The target is mouse lymphocyte antigen 6D: LRCHVCTNSANCKNPQVCPSNFYFCKTVTSVEPLNGNLVRKECANSCTSDYSQQGHVSSGSEVTQCCQTDLCNERLVS

The starting design is an 85-residue minibinder: NSLEDMDEDEIFLKVLQLQMYYEALYNLQQEIGDLIIKIASGEASPSVIKELEKDIKLYEAVERHLRKFERENPSIVRLVDRLFN

Predicted starting complex, target first:
């Protein structure tokens, strides 16, 4: 499996070959009230798509997106 | 700065950020209200008062960031307003 693996304040792209036990491409988008947004893309061994608020309200919100095809985490919107 | 000039991924991030500001302010308002009720009922411990002061300062900071975001992203504000109103 190939996934994009990168971290940036906006969308980013960096194609990589995943290790053999990594079956998901994962994107985690975090937004925090005082710190702005962070987009993290990685290979993942397990992945559940979700929207969560990170404990305290000052910690912001997090969106996890999962997919299982080559380079499927290129876009933030499918 | 119309939506037509923006990448869809950029629009997604800005909408998510705007919704996060609204959710943060709503949740802080609820928490502040709960703390005020405790104080009014005679449960005004030092920790409750300290937490209220922290939450008010945080609310003001988030509101300043939201107002700046709204000034810088009027097309995003209009989009979200259309989607939810």
């Amino acid at each position: 499996l190939r996934c994009h693996v990168c971290t940036n304040s906006a969308n980013c792209k960096n194609p990589q070959v995943c290790p053999s036990n990594f079956y998901f491409c994962k994107t985690v988008t975090s937004v925090e009230p005082l710190n702005g947004n962070l987009v993290r893309k990685e290979c993942a061994n397990s992945c559940t798509s979700d929207y969560s608020q990170q404990g305290h309200v000052s910690s912001g919100s997090e969106v996890t997106q999962c997919c299982q095809t080559d380079l499927c985490n290129e876009r933030l919107v499918s | 700065n119309s939506l037509e000039d923006m990448d869809e991924d950029e629009i997604f991030l800005k909408v998510l950020q705007l919704q996060m500001y609204y959710e943060a302010l709503y949740n802080l308002q609820q928490e502040i209200g709960d703390l005020i009720i405790k104080i009014a009922s005679g449960e005004a411990s030092p920790s409750v008062i300290k937490e209220l002061e922290k939450d008010i300062k945080l609310y003001e900071a988030v509101e300043r960031h939201l107002r700046k975001f709204e000034r810088e992203n009027p097309s995003i504000v209009r989009l979200v307003d259309r989607l939810f109103n």

The site spans target strands and their neighbouring loops. Binder helix 1 lies across it, with E8 and D9 pairing with target R75, and F12 and L13 covering target L76. Further along, binder L16 and M20 meet target V31, and binder Y21 rests on target P33. Helix 2 reaches target P33, L34 and S58. All structures and binding effects described here are computed predictions, not measurements.

Each candidate is compared with the parent sequence, the best design so far, and its substitutions are kept only if it improves on that parent.

## Candidate 1

L16V+Y21W+E23H underperforms the starting design in silico. The shorter V16 loses target T29, while H23 preserves the hydrogen bond to target Y51. W21 adds a hydrogen bond to the target P33 backbone, but binder V62 and H65 leave that loop, which may offset the gain.

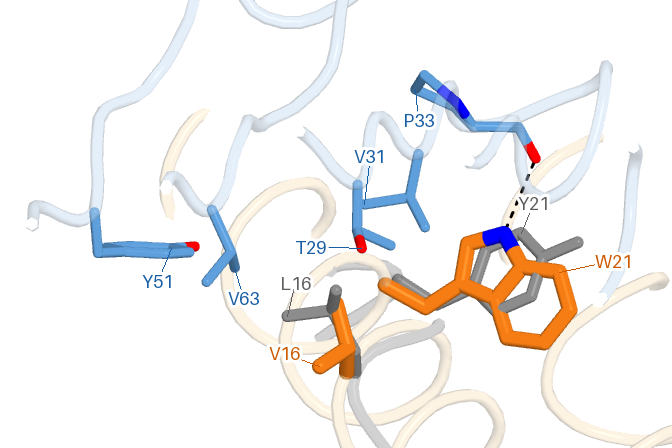
L16V+Y21W near target T29, V31 and P33, with old side chains gray, new ones orange and target residues blue. Each close-up shows one of several predicted models, with close polar atoms joined by dashes; the description keeps to bonds found in a majority of the models.

## Candidate 2

E8W+Y21I+H65V is expected to reduce affinity. The replaced residues supply a salt bridge to target R75 and packing against target P33 and L34. No reliable binding pose emerges, so the costliest loss cannot be identified.

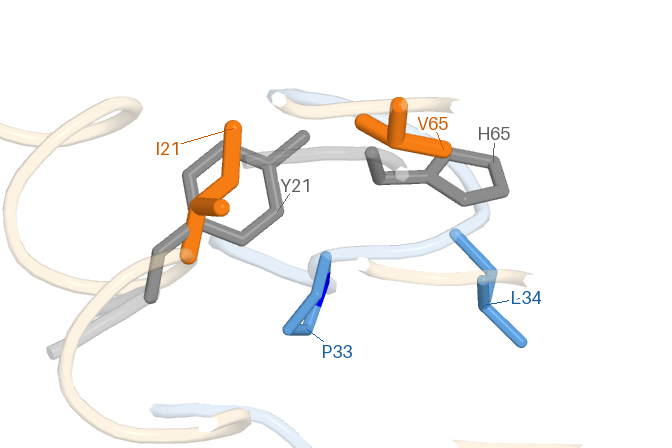
H65V+Y21I beside target P33 and L34.

## Candidate 3

M20V+Y21K+E51Q outperforms in silico and becomes the parent sequence. V20 keeps methionine's contacts with target V31, E32 and P33, K21 still lies against that proline, and Q51 only grazes target H56. Binder L13 and Q17 now engage target N37, and binder A24 meets target P33. Less bulk may let the helix settle better, though no single substitution can be credited.

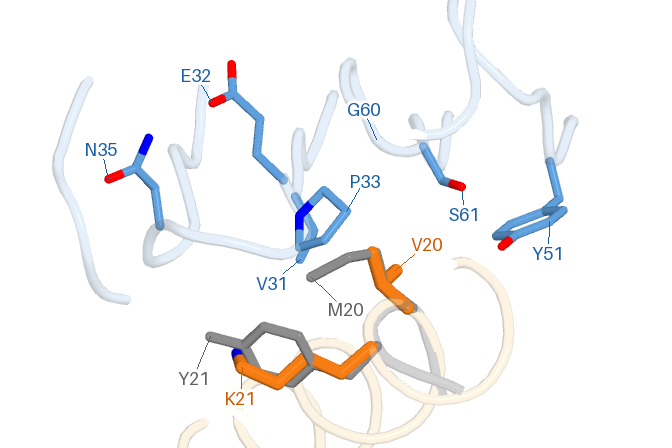
M20V+Y21K with target V31, E32 and P33.

## Candidate 4

L16A+E23R+D34S is expected to enhance affinity, and all three substitutions carry forward. A16 keeps target V31 but gives up target V63. R23 trades a hydrogen bond to target Y51 for packing on target Q53, while S34 makes no lasting contact. Binder L13 gains a backbone hydrogen bond with target N37, perhaps because the small alanine allows a closer approach.

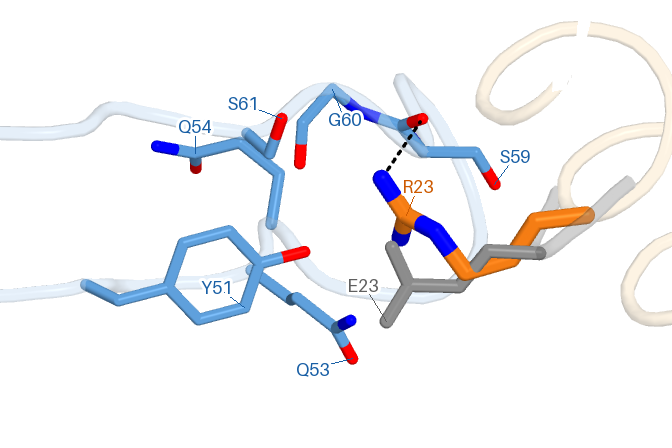
E23R near target Y51 and Q53.

## Candidate 5

Y26K+S45T+A61E leaves predicted affinity about unchanged, so the parent sequence stays. Binder positions 26 and 45 have no stable contact before or after. E61 touches target L34 as alanine does, suggesting that this position tolerates a longer, charged side chain.

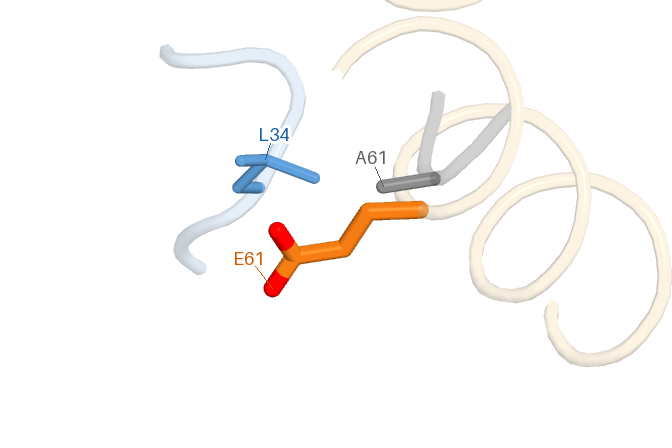
A61E beside target L34.

## Candidate 6

V20A+R23N+A61E underperforms in silico. A20 only brushes the target V31, E32 and P33 surface that valine covers, and N23 loses arginine's contact with target Q53. Since A61E appears tolerated in candidate 5, the two shortened side chains are the likelier cause.

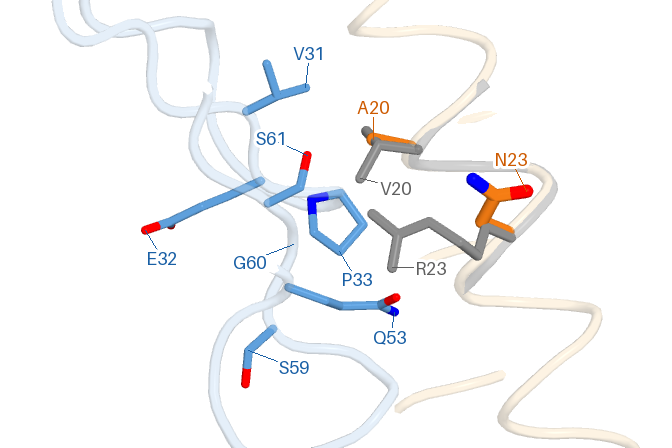
V20A+R23N near target V31, P33 and Q53.

## Candidate 7

A16D+V20T+H65Y is expected to reduce affinity sharply, and it yields no dependable pose. In the parent, A16 and V20 both face hydrophobic target V31, where burying a charge or a hydroxyl would plausibly be costly. Tyrosine also enlarges a side chain that meets target L34.

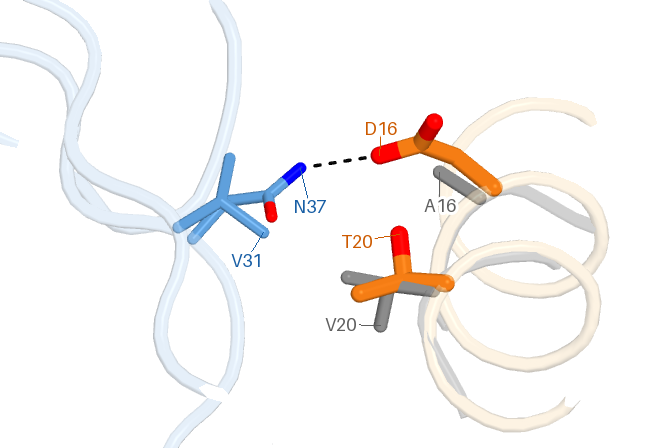
V20T+A16D near target V31 and N37, with the old binder laid onto the new pose.

## Candidate 8

E8D+L13Y+V20F underperforms by a wide margin in silico, and its placement is uncertain. The parent's L13 sits among target A10, N37, V39 and L76, and its V20 lies against the target P33 loop. Aromatic rings may overfill both spaces, while the shorter D8 may struggle to reach target R75.

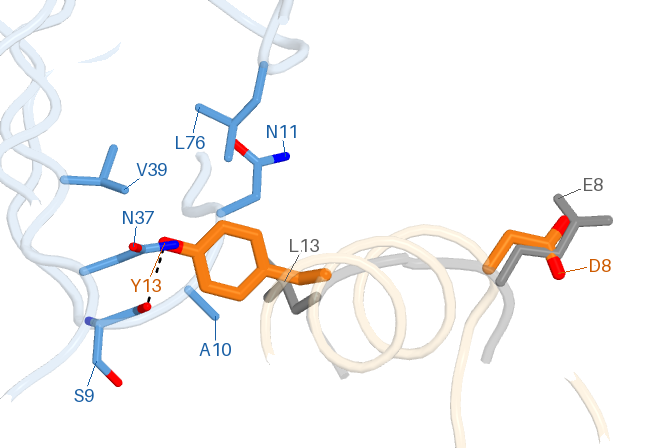
L13Y+E8D near target A10, V39 and L76, with the old binder superimposed on the new pose.

## Candidate 9

V20A+K21S+K50R is expected to reduce affinity. Of valine's partners, A20 retains only target V31. S21 loses lysine's hydrogen bond to the target P33 backbone and most of its packing, while position 50 stays off the interface. Thinner coverage of this loop probably explains the decline.

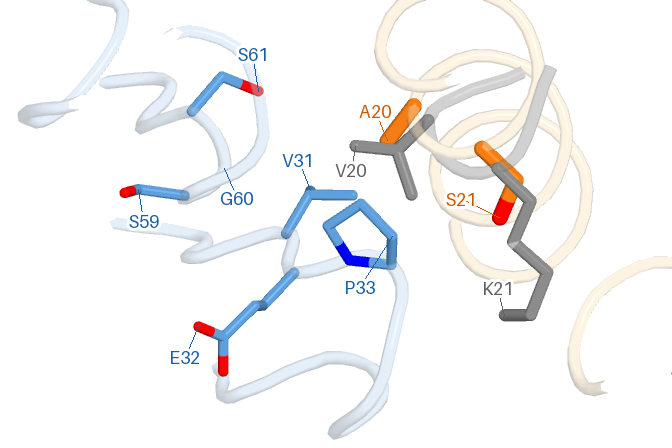
V20A+K21S with target V31, E32 and P33.

## Candidate 10

V20L+L58E+A61E strongly underperforms in silico. L20 keeps valine's partners, binder E58 gains a hydrogen bond to target S58, and E61 stays on target L34. However, binder L13 loses target A10 and V39 and its backbone bond with target N37. The longer leucine may shift the helix, disturbing contacts two turns away.

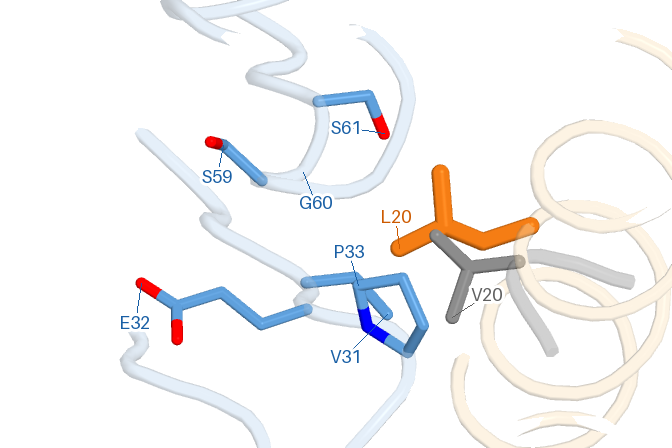
V20L among target V31, E32, P33 and G60.

## Candidate 11

V20F+K21V+R23S is expected to reduce affinity greatly. With no trustworthy pose, only the parent offers clues: phenylalanine may crowd target V31 and P33, valine cannot donate a side-chain hydrogen bond as lysine does, and serine may fall short of target Q53.

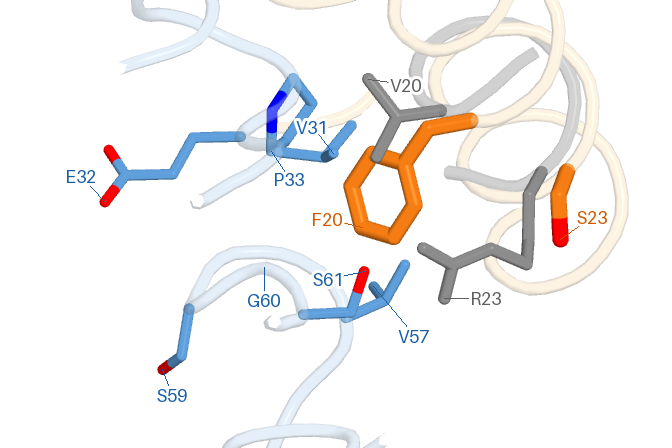
V20F+R23S near target V31, P33 and S61.

## Candidate 12

D7E+E8Y+K54N underperforms in silico. Y8 gives up the salt bridge to target R75 and merely skims target V77, and binder D9 loses its own bridge to that arginine. Neither E7 nor N54 holds a contact, so lost charge pairing is the likeliest explanation.

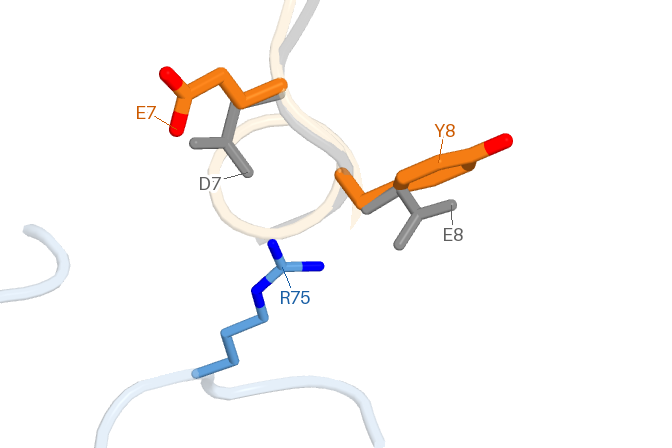
E8Y+D7E beside target R75.

## Candidate 13

D9Q+R23N+N27S underperforms heavily in silico and has no convincing pose. The parent's D9 pairs with target R75 and hydrogen-bonds to target N11 and the backbone of target L76 and V77. Neutral, longer glutamine probably disrupts this network, although removing arginine from beside target Q53 may contribute. N27 has no steady partner in this parent.

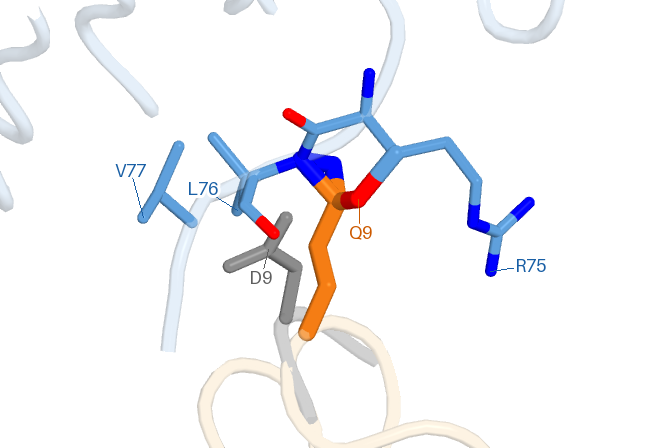
D9Q near target R75, L76 and V77, with the old binder overlaid on the new pose.

## Candidate 14

Q29S+L58E+A61E outperforms in silico and is the new parent sequence. Where leucine only grazes target L34, binder E58 packs against and hydrogen-bonds to target S58, a suitable polar partner. E61 keeps target L34, and S29 makes no stable contact. Candidate 10 contains both glutamates too, which points to V20L as its problem, though Q29S also differs.

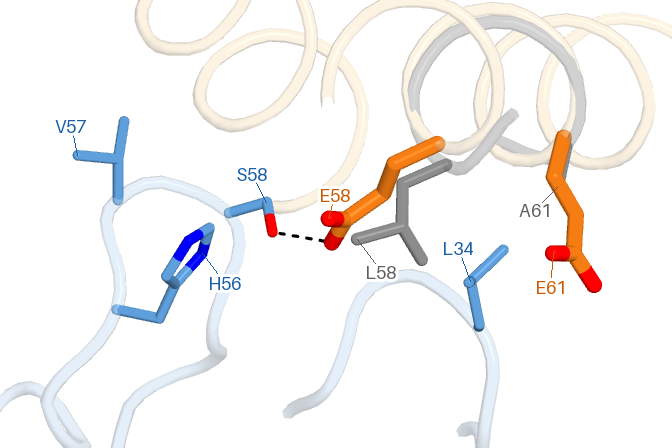
L58E+A61E with target L34 and S58.

## Candidate 15

Q17N+K21V+L28N is expected to reduce affinity substantially. The parent's Q17 hydrogen-bonds to target N37 and the backbone of target E32 and G36, but the shorter N17 keeps only the E32 bond. V21 touches target P33 without bonding to it, and N28 moves from target S58 to V57. Binder L13 also loses target A10 and V39, suggesting wider loosening.

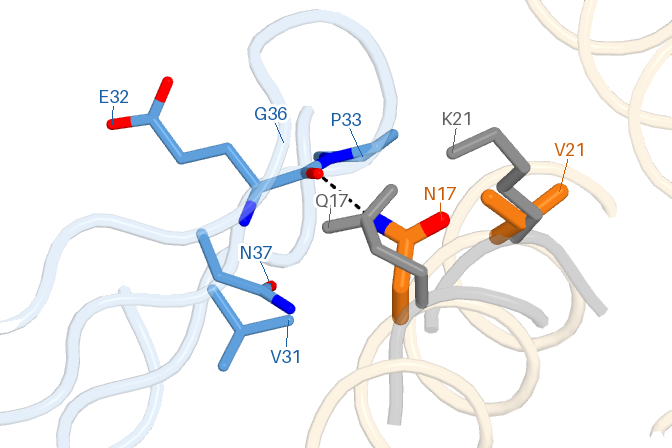
Q17N+K21V near target E32, P33, G36 and N37.

## Candidate 16

K21R+E31D+E58Y underperforms in silico. R21 reproduces lysine's contacts with target P33, and D31 remains peripheral. Binder Y58 loses the hydrogen bond to target S58, while binder Q17 loses its bonds to the target backbone and binder L13 its bond with target N37. Any of these could contribute.

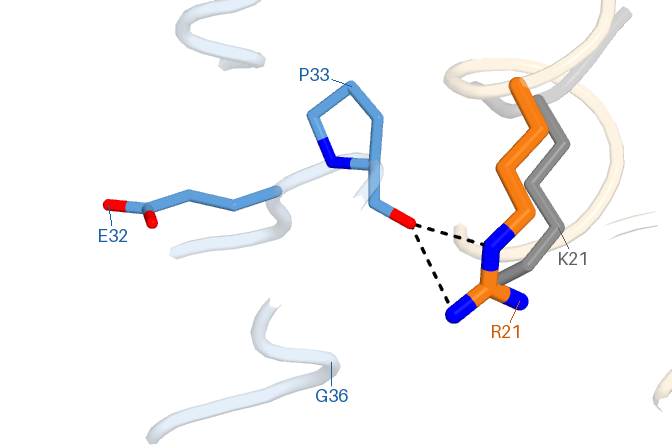
K21R beside target E32, P33 and G36.

## Candidate 17

Q17F+R23H+E58S is expected to reduce affinity markedly. F17 lies against target V31 and G36, but its ring cannot replace glutamine's hydrogen bonds. Serine at binder position 58 loses target S58, and H23 is marginal, like the arginine it replaces. Added hydrophobic contact apparently does not repay the polar losses.

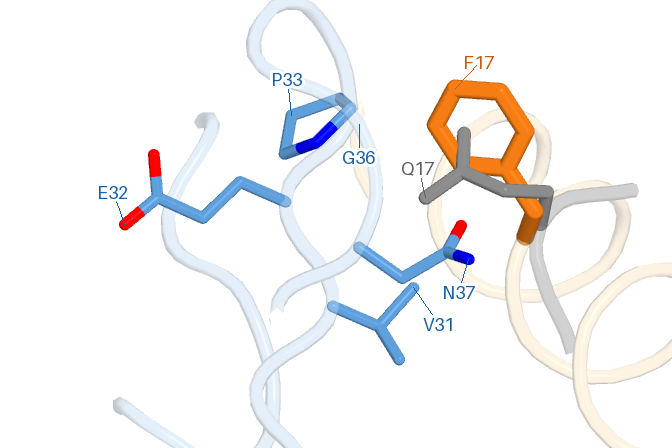
Q17F among target V31, E32, G36 and N37.

## Candidate 18

D9E+K21I+Q51E underperforms severely in silico, with no credible pose. E9 keeps the charge, but its extra length may misalign the network around target R75. I21 also lacks the amine that can bond to target P33, and position 51 only brushes target H56 in the parent. The effects cannot be separated.

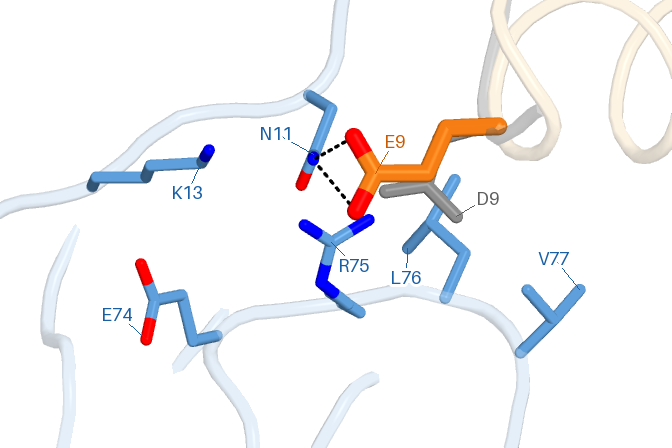
D9E near target N11, R75, L76 and V77.

## Candidate 19

A16L+V20A+K21G is expected to reduce affinity by a large margin. L16 reaches only target V31, as alanine does, while A20 and G21 nearly lose the target P33 loop. The hydrogen bonds from binder positions 17 and 21 to the target backbone disappear, and glycine may also destabilize the helix.

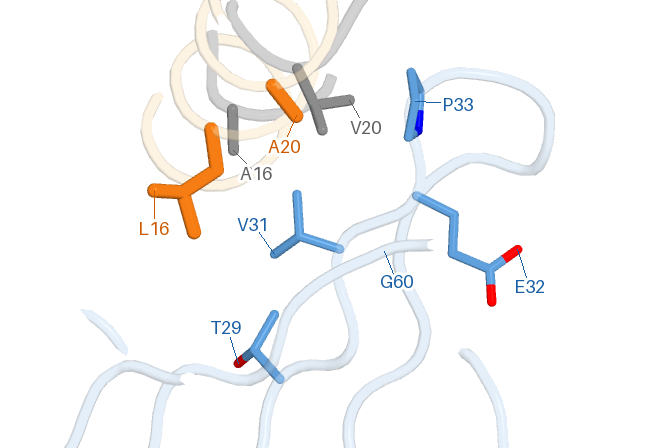
V20A+A16L near target T29, V31 and P33.

## The resulting design

Candidate 14 is the best overall and far outperforms the start in silico: NSLEDMDEDEIFLKVAQLQVKYRALYNLSQEIGSLIIKIASGEASPSVIKQLEKDIKEYEEVERHLRKFERENPSIVRLVDRLFN

It carries L16A+M20V+Y21K+E23R+Q29S+D34S+E51Q+L58E+A61E, and its interface is predicted with confidence.

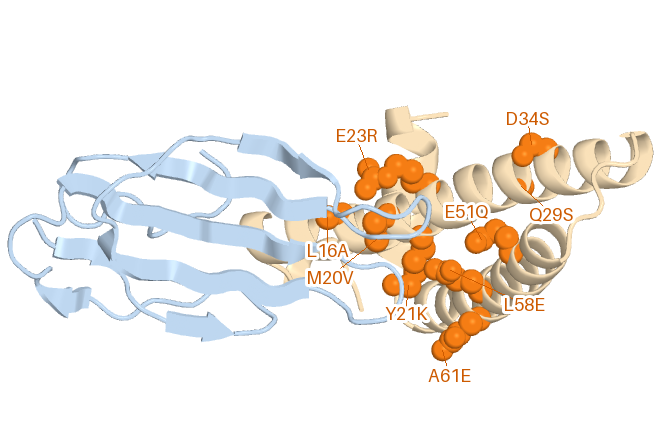
The final complex, with the target pale blue, the binder pale orange and side chains that differ from the start as orange spheres.

The predictions favor a helix that combines precise polar contacts with compact hydrophobic ones. At one end, acidic binder E8 and D9 pair with target R75, with D9 also bonding to the adjoining backbone. Binder F12 and L13 cover the hydrophobic surface around target L76.

In the middle, they favor small, nonpolar binder A16 and V20 against target V31, alongside Q17 and K21, whose long side chains donate hydrogen bonds to the target loop backbone. Beyond these, binder A24, N27, L28 and hydrogen-bonding E58 engage target V57 or S58, while binder E61, V62 and H65 rest on target L34.

Because substitutions come in groups, the cautions are inferences. The predictions argue against removing the acids at binder positions 8 and 9, lengthening D9, placing aromatic rings at 13, 17 or 20, and putting charge at 16. They also disfavor shortening Q17 or K21, and at position 20 they favor valine over every smaller, larger or more polar alternative tried.